Shaping a nanobody against BolA

The starting design is a nanobody modelled against the cell division protein BolA from Gammaproteobacteria. Every structure here is computed, and each effect on binding comes from a calculation rather than an experiment.

Target: MESDKIKEMLASALGDCDIEVDITGNKLVLRLVSDIFEGLSQVKRQKKVYAILNDMVTSGEVHAVTMYTSTPREIGR

Starting nanobody: QVQLQESGGGLVQPGGSLRLSCAASGSIEGFGMVGWYRQVPGKERELVATIFSHGIKFFADSARGRFTISRGNAKNTVYLQMNNLKPEDTAVYYCWSGGISDDDPDTWGQGTQVTVSS

Backbone model:
């Protein structure tokens, strides 16, 4: 499991997004900043990431995701 | 129709641990997602942790490294293990469940109080 591959998967699905990925074994820590999250509840944001990572979830490569999501406005740009 | 009931809340010192339980009145195998929210009075509910039907776990950044979520052996219980508790973790904790589809209805428990105070 490689951080560049995960960034590519997320960027491809989320479009214009600042992406930080930290990997510890089968656990991910993601920090995502994008306008795409505007109006989305925390659960919908988790569902969106879950859908993008689906293949890695079903293969057992990823067991846990800690994520921080925001819009640029929420963090002051 | 499934009902959710939380237990395990209480008063704990900073640095302490609590294990919250969520018992369902039936099997939770059909749920896409089961998890925990918390709410401080006067604020909106905050998603803390979720376990999806495939077993993957999602955590809010505020829970990083301190909380663990798991399913019980009987497939009708979900646990939230909270370690290294801080005063800012004080809240009412709600068990909830929902489906993967946006059209699926949510089910909520009644909540259990967690207080972290010296």
């Amino acid at each position: 499991m490689e951080s560049d591959k995960i960034k590519e998967m997320l960027a491809s699905a989320l479009g214009d997004c600042d992406i930080e990925v930290d990997i510890t074994g089968n656990k991910l820590v993601l920090r995502l900043v994008s306008d795409i999250f505007e109006g989305l509840s925390q659960v919908k944001r988790q569902k969106k990431v879950y859908a993008i990572l689906n293949d890695m979830v079903t293969s057992g490569e990823v067991h846990a995701v800690t994520m921080y999501t925001s819009t640029p406005r929420e963090i002051g740009r | 129709q499934v009902q959710l009931q939380e237990s395990g809340g209480g008063l704990v010192q900073p640095g302490g641990s609590l294990r919250l339980s969520c018992a369902a009145s039936g099997s939770i195998e059909g749920f896409g997602m089961v998890g925990w929210y918390r709410q401080v009075p006067g604020k909106e509910r905050e998603l803390v942790a979720t376990i999806f039907s495939h077993g993957i776990k999602f955590f809010a950044d505020s829970a990083r490294g301190r909380f663990t979520i798991s399913r019980g052996n009987a497939k009708n219980t979900v646990y939230l293990q909270m370690n290294n508790l801080k005063p800012e973790d004080t809240a009412v904790y709600y068990c909830w469940s929902g489906g993967i589809s946006d059209d699926d209805p949510d089910t909520w428990g009644q909540g259990t109080q967690v207080t972290v105070s010296s």

Numbering runs sequentially along each chain, not by an antibody scheme. The binder's CDR2 lies along a target strand, where Lys57 and Phe59 pair their backbones with the stretch from BolA's His63 to Met67. The binder's Phe52, Ile56 and Phe58 gather around Tyr50 on a neighbouring target helix, while CDR3 reaches the target's Lys47. Each step mutates the best design so far, called the parent, and is compared with it.

True or false: F52P, I56W and F58L together would boost predicted affinity for the target.

Result: false; predicted affinity goes down. The pose shifts as the bulky Trp56 reaches the target's Leu28, Leu53 and Met56. Pro52 and Leu58 both give up the target's Gln46, and Leu58 also loses Val49. The new contacts may not repay the loss of two aromatic rings against the helix.

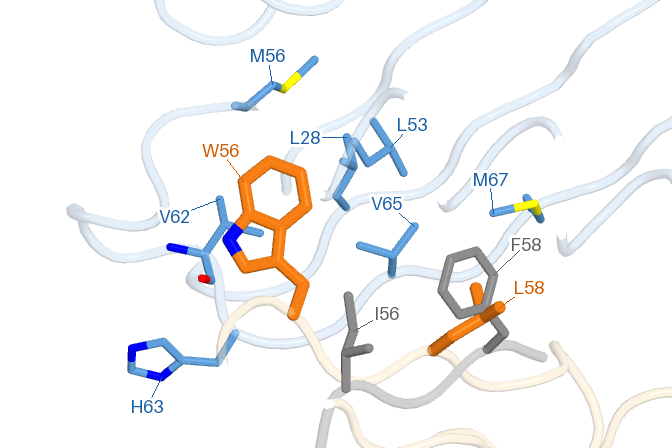
I56W and F58L near the target's Leu28, Leu53 and Met67, with old side chains gray, new ones orange and target residues blue. Only one of the repeated predictions is pictured each time, with dashes for its possible hydrogen bonds; the text counts only contacts that most of the models share.

Do H54G and K57D compromise recognition of the target?

Result: yes, predicted recognition is badly compromised. The binder's His54 only grazes the target in the parent, whereas Lys57 pairs with the target's His63 and Val65. The mutant cannot be placed reliably, so there are no new contacts to explain the loss.

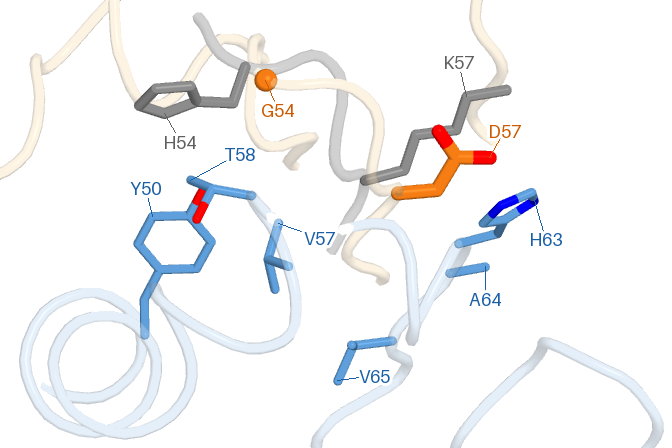
K57D and H54G, with the target's Tyr50, His63 and Val65.

Is the trio I56L, F59H and I100E likely to strengthen binding?

Result: no, it probably weakens it. Leu56 keeps the isoleucine's neighbours, but His59 loses the backbone bond to the target's Met67 and the contact with Thr66. Glu100 falls away from the target's Lys47 and Tyr50, forming no salt bridge despite its charge. Either loss could be responsible.

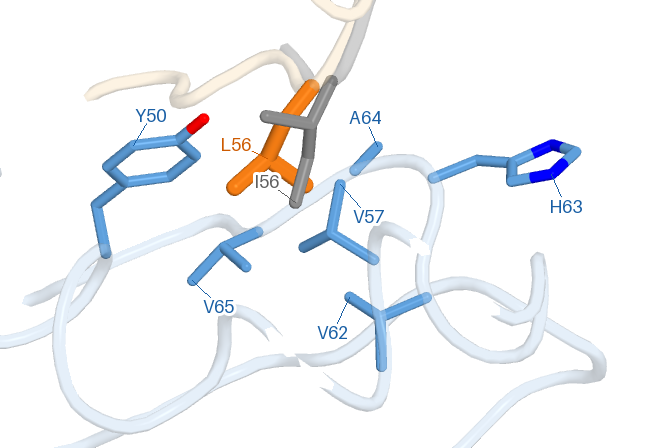
I56L, with the target's Tyr50, Val57, Val62 and His63.

True or false: G32L with K57D makes the nanobody a weaker binder in the model.

Result: true, it is predicted to become much weaker. The binder's Gly32, in CDR1, has no steady contact to lose, and again no trustworthy pose emerges. Sharing K57D with the second step suggests that aspartate sits poorly in this parent, though it has not been tried alone.

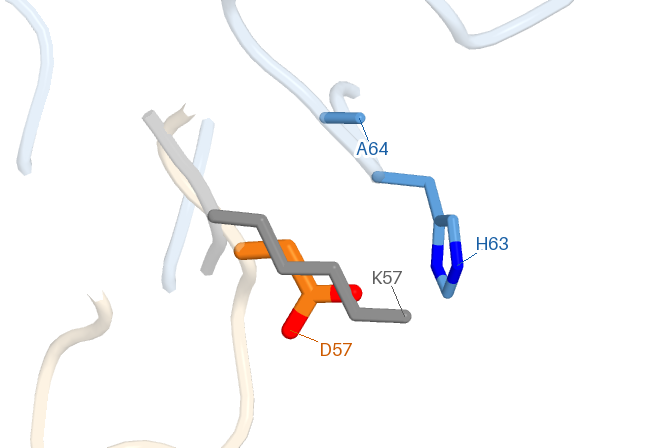
K57D, with the target's His63 and Ala64.

Which direction does predicted affinity move with G55D and F58W?

Result: upward, and this design becomes the parent. Trp58 gives up the phenylalanine's contacts with the target's Val49, Tyr50 and Val65, but reaches Tyr68 and hydrogen-bonds to Gln42. An indole offers both a broad face and a hydrogen-bond donor, which may suit this partly polar patch.

The strand pairing also slides. Where the binder's Gly55 merely brushed the target's His63, Asp55 bonds backbone to backbone with Val65, and the binder's Lys57 now pairs with Val65 and Met67. The two mutations share the credit.

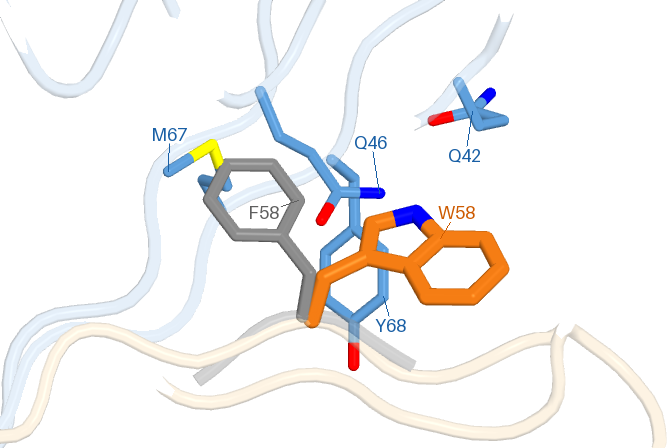
F58W, with the old binder laid onto the new pose, near the target's Gln42, Gln46, Met67 and Tyr68.

How do I100V and D102E, both in CDR3, look for binding?

Result: poor; predicted binding deteriorates. The shorter Val100 loses the isoleucine's contact with the target's Tyr50, and Glu102, like the aspartate before it, hardly reaches the target's Lys47. The binder's Asp55 and Ile56 shed contacts too, so the cost may extend into CDR2.

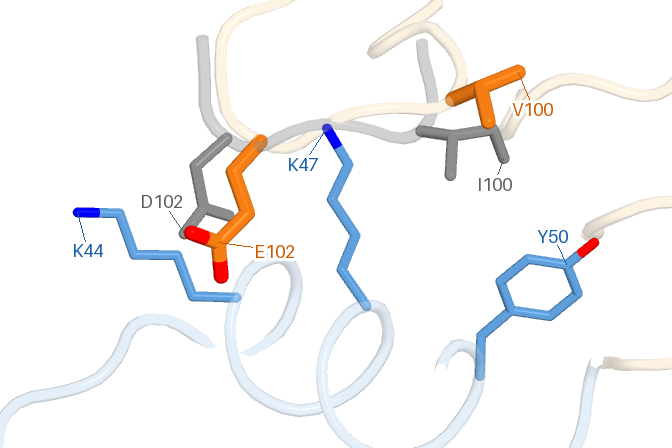
I100V and D102E, with the target's Lys44, Lys47 and Tyr50.

True or false: H54V, S101T and D103N would raise the computed affinity.

Result: true, computed affinity goes up, and all three are carried forward. Val54 trades the histidine's hydrogen bond to the target's Tyr50 for a nonpolar contact with the target's Val57. Thr101 keeps the serine's backbone bond to the target's Lys47, and position 103 stays clear of the interface. The binder's Ser53 also loses its bond to Tyr50, so the contacts offer no clear explanation.

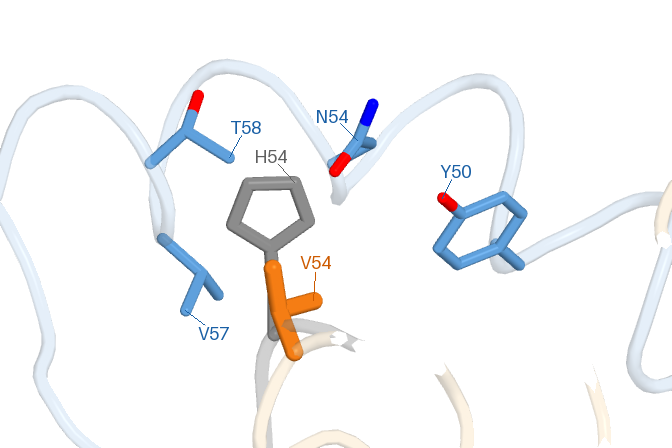
H54V, with the target's Tyr50, Asn54, Val57 and Thr58.

Do K57D and G98E impair recognition of BolA?

Result: yes, severely, in the prediction. Asp57 preserves the lysine's strand pairing and adds a hydrogen bond to the target's Thr66. Glu98 replaces the glycine's backbone bond to the target's Lys47 with a salt bridge. Yet the binder's Met33 and Thr101 lose Lys47, and its Ile100 loses the target's Tyr50. An attractive charge pair may be displacing contacts that are worth more.

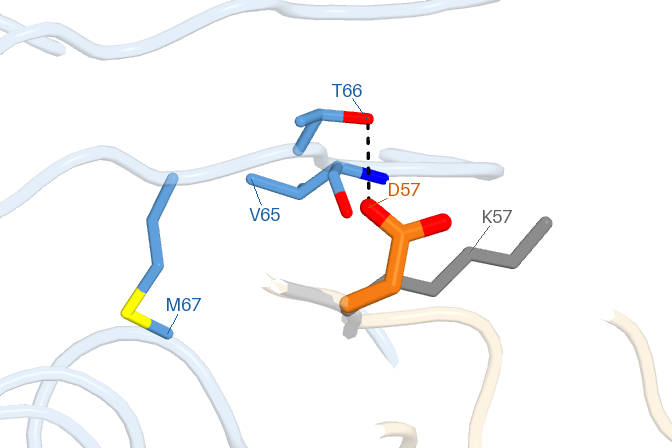
K57D, with the target's Val65, Thr66 and Met67.

Are V54G, K57D and G98E likely to tighten binding?

Result: no, they probably weaken it greatly. Gly54 gives up the valine's contact with the target's Val57, and Asp57 loses the backbone pairing with Val65 and Met67. Glu98 again bridges to the target's Lys47, but the binder's Phe52 lets go of that lysine and of Gln46. CDR2 appears to be coming unseated.

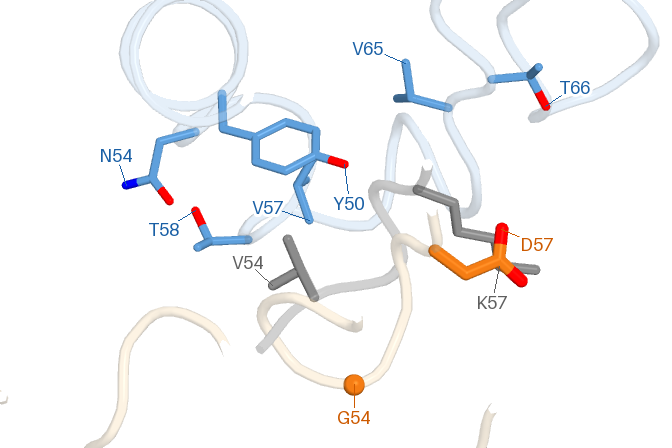
K57D and V54G, with the target's Tyr50, Val57, Val65 and Thr66.

True or false: S53P, V54G and K57D make the modelled nanobody a weaker binder.

Result: false, it is predicted to bind more strongly and becomes the parent. Pro53 rests against the target's Tyr50, which the serine only skimmed, and bonds to it through the backbone. Gly54 leaves the target's Val57 and pairs with Ala64. Asp57 keeps the strand pairing, hydrogen-bonds to the target's Thr66 and forms a salt bridge with Lys27.

Compared with the previous step, this design has Pro53 and retains Gly98, and either difference could matter. Plausibly, a rigid proline beside a flexible glycine shapes a turn that lets the aspartate reach its partner.

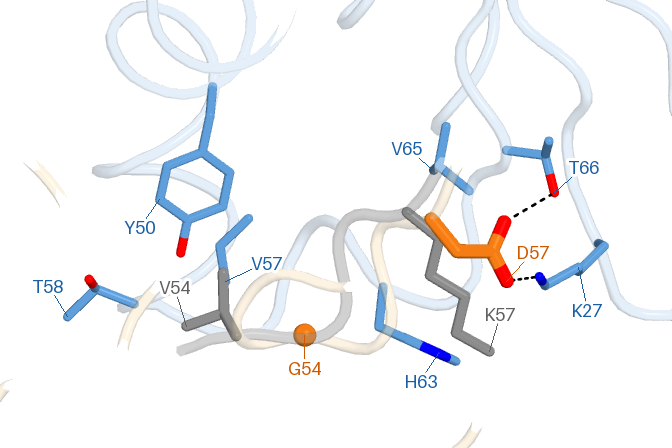
K57D and V54G, with the target's Lys27, Tyr50, Val65 and Thr66.

Which way does the computed affinity move with G32L and G98E?

Result: nowhere; it stays about level, and the parent is kept. Leu32 reaches the target's Lys47 and Tyr50, which the glycine did not, and Glu98 swaps a backbone bond for a salt bridge to Lys47. Meanwhile the binder's Thr101 loses that lysine and its Met33 loses the target's Gln46. Gains and losses seem to cancel.

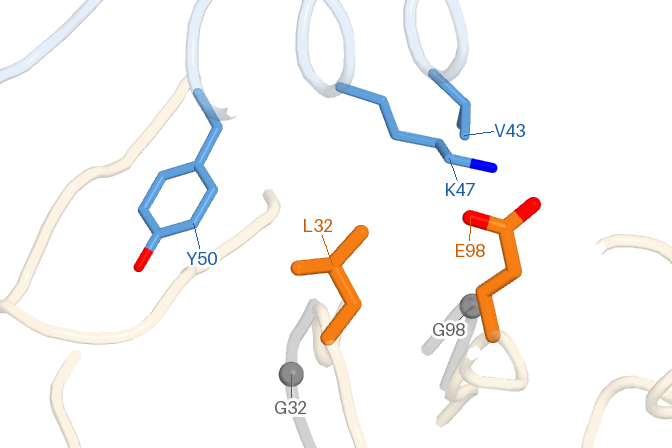
G98E and G32L, with the target's Val43, Lys47 and Tyr50.

How does the pair P53I and D55K look for binding?

Result: very poor; predicted binding deteriorates sharply. Ile53 still touches the target's Tyr50 but lacks the proline's backbone bond. Lys55 keeps the pairing with the target's Val65, and both new side chains reach the target's Val57. The binder's Phe52, however, loses Gln46 and Met67 on the target. Removing the proline and reversing a charge may distort the turn.

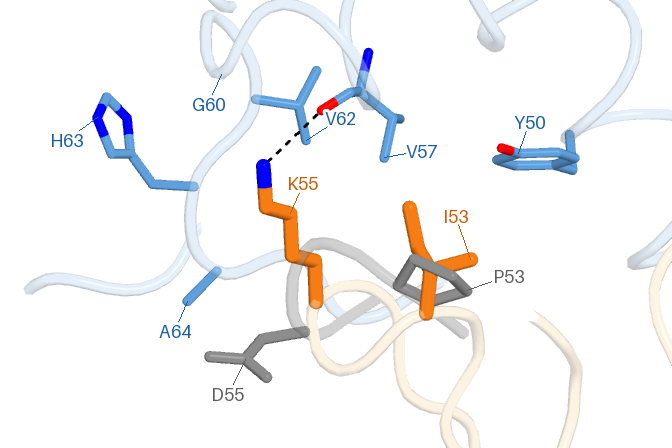
D55K and P53I, with the target's Tyr50, Val57, Val62 and His63.

True or false: D55G, D57T and T101S would boost the modelled affinity.

Result: false; modelled affinity falls. Thr57 retains the strand pairing and the hydrogen bond to the target's Thr66, but has no charge to offer Lys27. Gly55 loses its pairing with the target's Val65, and the binder's Gly54 loses Ala64. Ser101 bonds as the threonine did, so the CDR2 changes are the likelier cause.

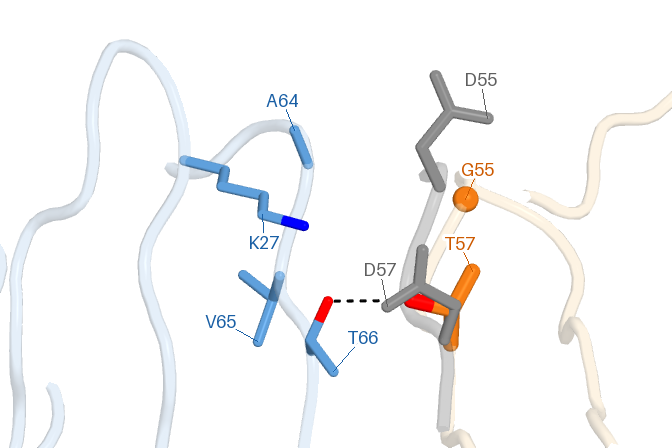
D57T and D55G, with the target's Lys27, Ala64, Val65 and Thr66.

Do D55L and G98E compromise recognition?

Result: yes, predicted recognition suffers. Leu55 keeps the backbone bond to the target's Val65 and touches Ala64, but the binder's Gly54 and Ile56 lose Ala64 and His63, respectively. Glu98 once more gains its salt bridge while the binder's Thr101 loses the target's Lys47. Since G98E was tolerated alongside G32L, suspicion leans toward Leu55, though Leu32 may have masked a cost.

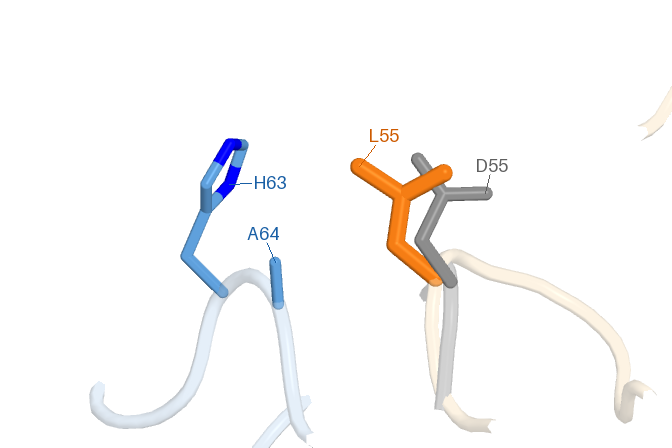
D55L, with the target's His63 and Ala64.

Is the combination T50V, G54F and D57N likely to strengthen binding?

Result: no, it probably weakens it a great deal. Val50 lacks the hydroxyl of the threonine, which hydrogen-bonded to the target's Gln46. Asn57 keeps the aspartate's contacts except the salt bridge to the target's Lys27. Phe54 maintains the pairing with Ala64 and adds the target's Val57 and Thr58, but that extra surface apparently cannot replace the lost polar bonds.

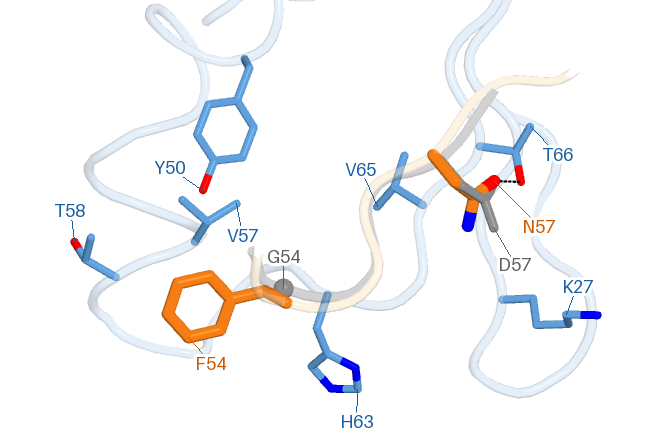
D57N and G54F, with the target's Lys27, Val57, Thr58 and Thr66.

True or false: M33I, W58F and I100L leave the nanobody a weaker binder in the prediction.

Result: true, predicted binding weakens. The branched Ile33 keeps only the target's Lys47, where methionine also spanned Val43 and Gln46. Phe58 loses the tryptophan's hydrogen bond to the target's Gln42 and its contact with Tyr68, settling toward Val49, Met67 and Thr69. Leu100 gains the target's Tyr50, seemingly too little to compensate.

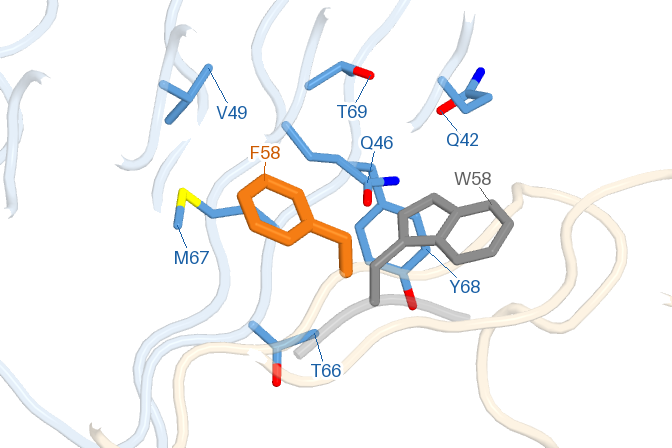
W58F, with the target's Gln42, Gln46, Met67 and Tyr68.

In which direction do D55L, W58Y and I100E move the predicted affinity?

Result: steeply downward. Tyr58 touches the target's Gln42, Gln46 and Tyr68 as tryptophan does, but without the hydrogen bond. With Leu55, the binder's Gly54 and Ile56 again lose the target's Ala64 and His63. Glu100 finds no steady partner, where isoleucine at least grazed the target's Lys47. Any of the three could contribute.

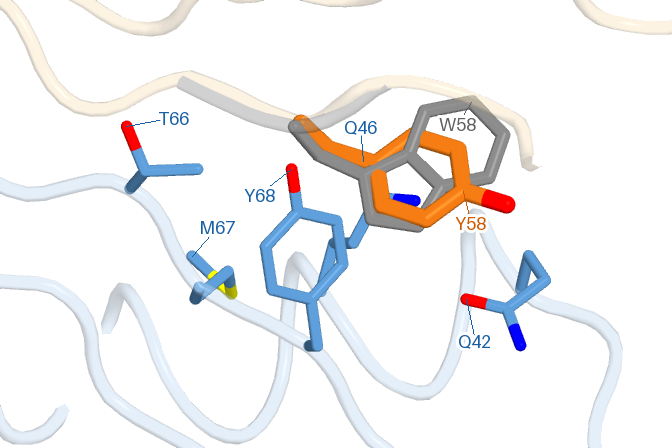
W58Y, with the target's Gln42, Gln46 and Tyr68.

The best design overall comes from the tenth step. It carries S53P, H54G, G55D, K57D, F58W, S101T and D103N, and is predicted to bind far better than the start, with a confidently modelled interface.

Final nanobody: QVQLQESGGGLVQPGGSLRLSCAASGSIEGFGMVGWYRQVPGKERELVATIFPGDIDWFADSARGRFTISRGNAKNTVYLQMNNLKPEDTAVYYCWSGGITDNDPDTWGQGTQVTVSS

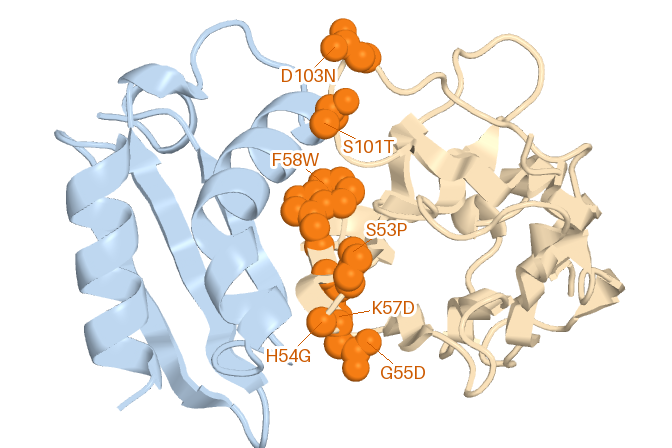
The final complex, with the target pale blue, the binder pale orange and side chains that differ from the start as orange spheres.

What, then, does BolA want? The predictions favor a CDR2 that pairs its backbone with the target's Ala64, Val65 and Met67, using a Pro53, Gly54, Asp55 turn followed by Asp57. That last aspartate complements the target's Lys27, but it is favored only with this turn in place. On the helix, they favor the binder's aromatic Phe52 and nonpolar Ile56 around the target's Tyr50, a Thr50 hydroxyl for Gln46, and Trp58 to bond with Gln42 and reach Tyr68. The binder's flexible Met33 covers the target's Val43, Gln46 and Lys47, while Gly98 and Thr101 hold that lysine through their backbones.

They disfavor designs that replace the binder's Asp55 with leucine, lysine or glycine, neutralize Asp57, or shrink Trp58. Glutamates added to CDR3 bring no predicted gain, even when a salt bridge forms. Because these mutations all came in groups, the preferences are inferences, and each new contact has to be weighed against those it displaces.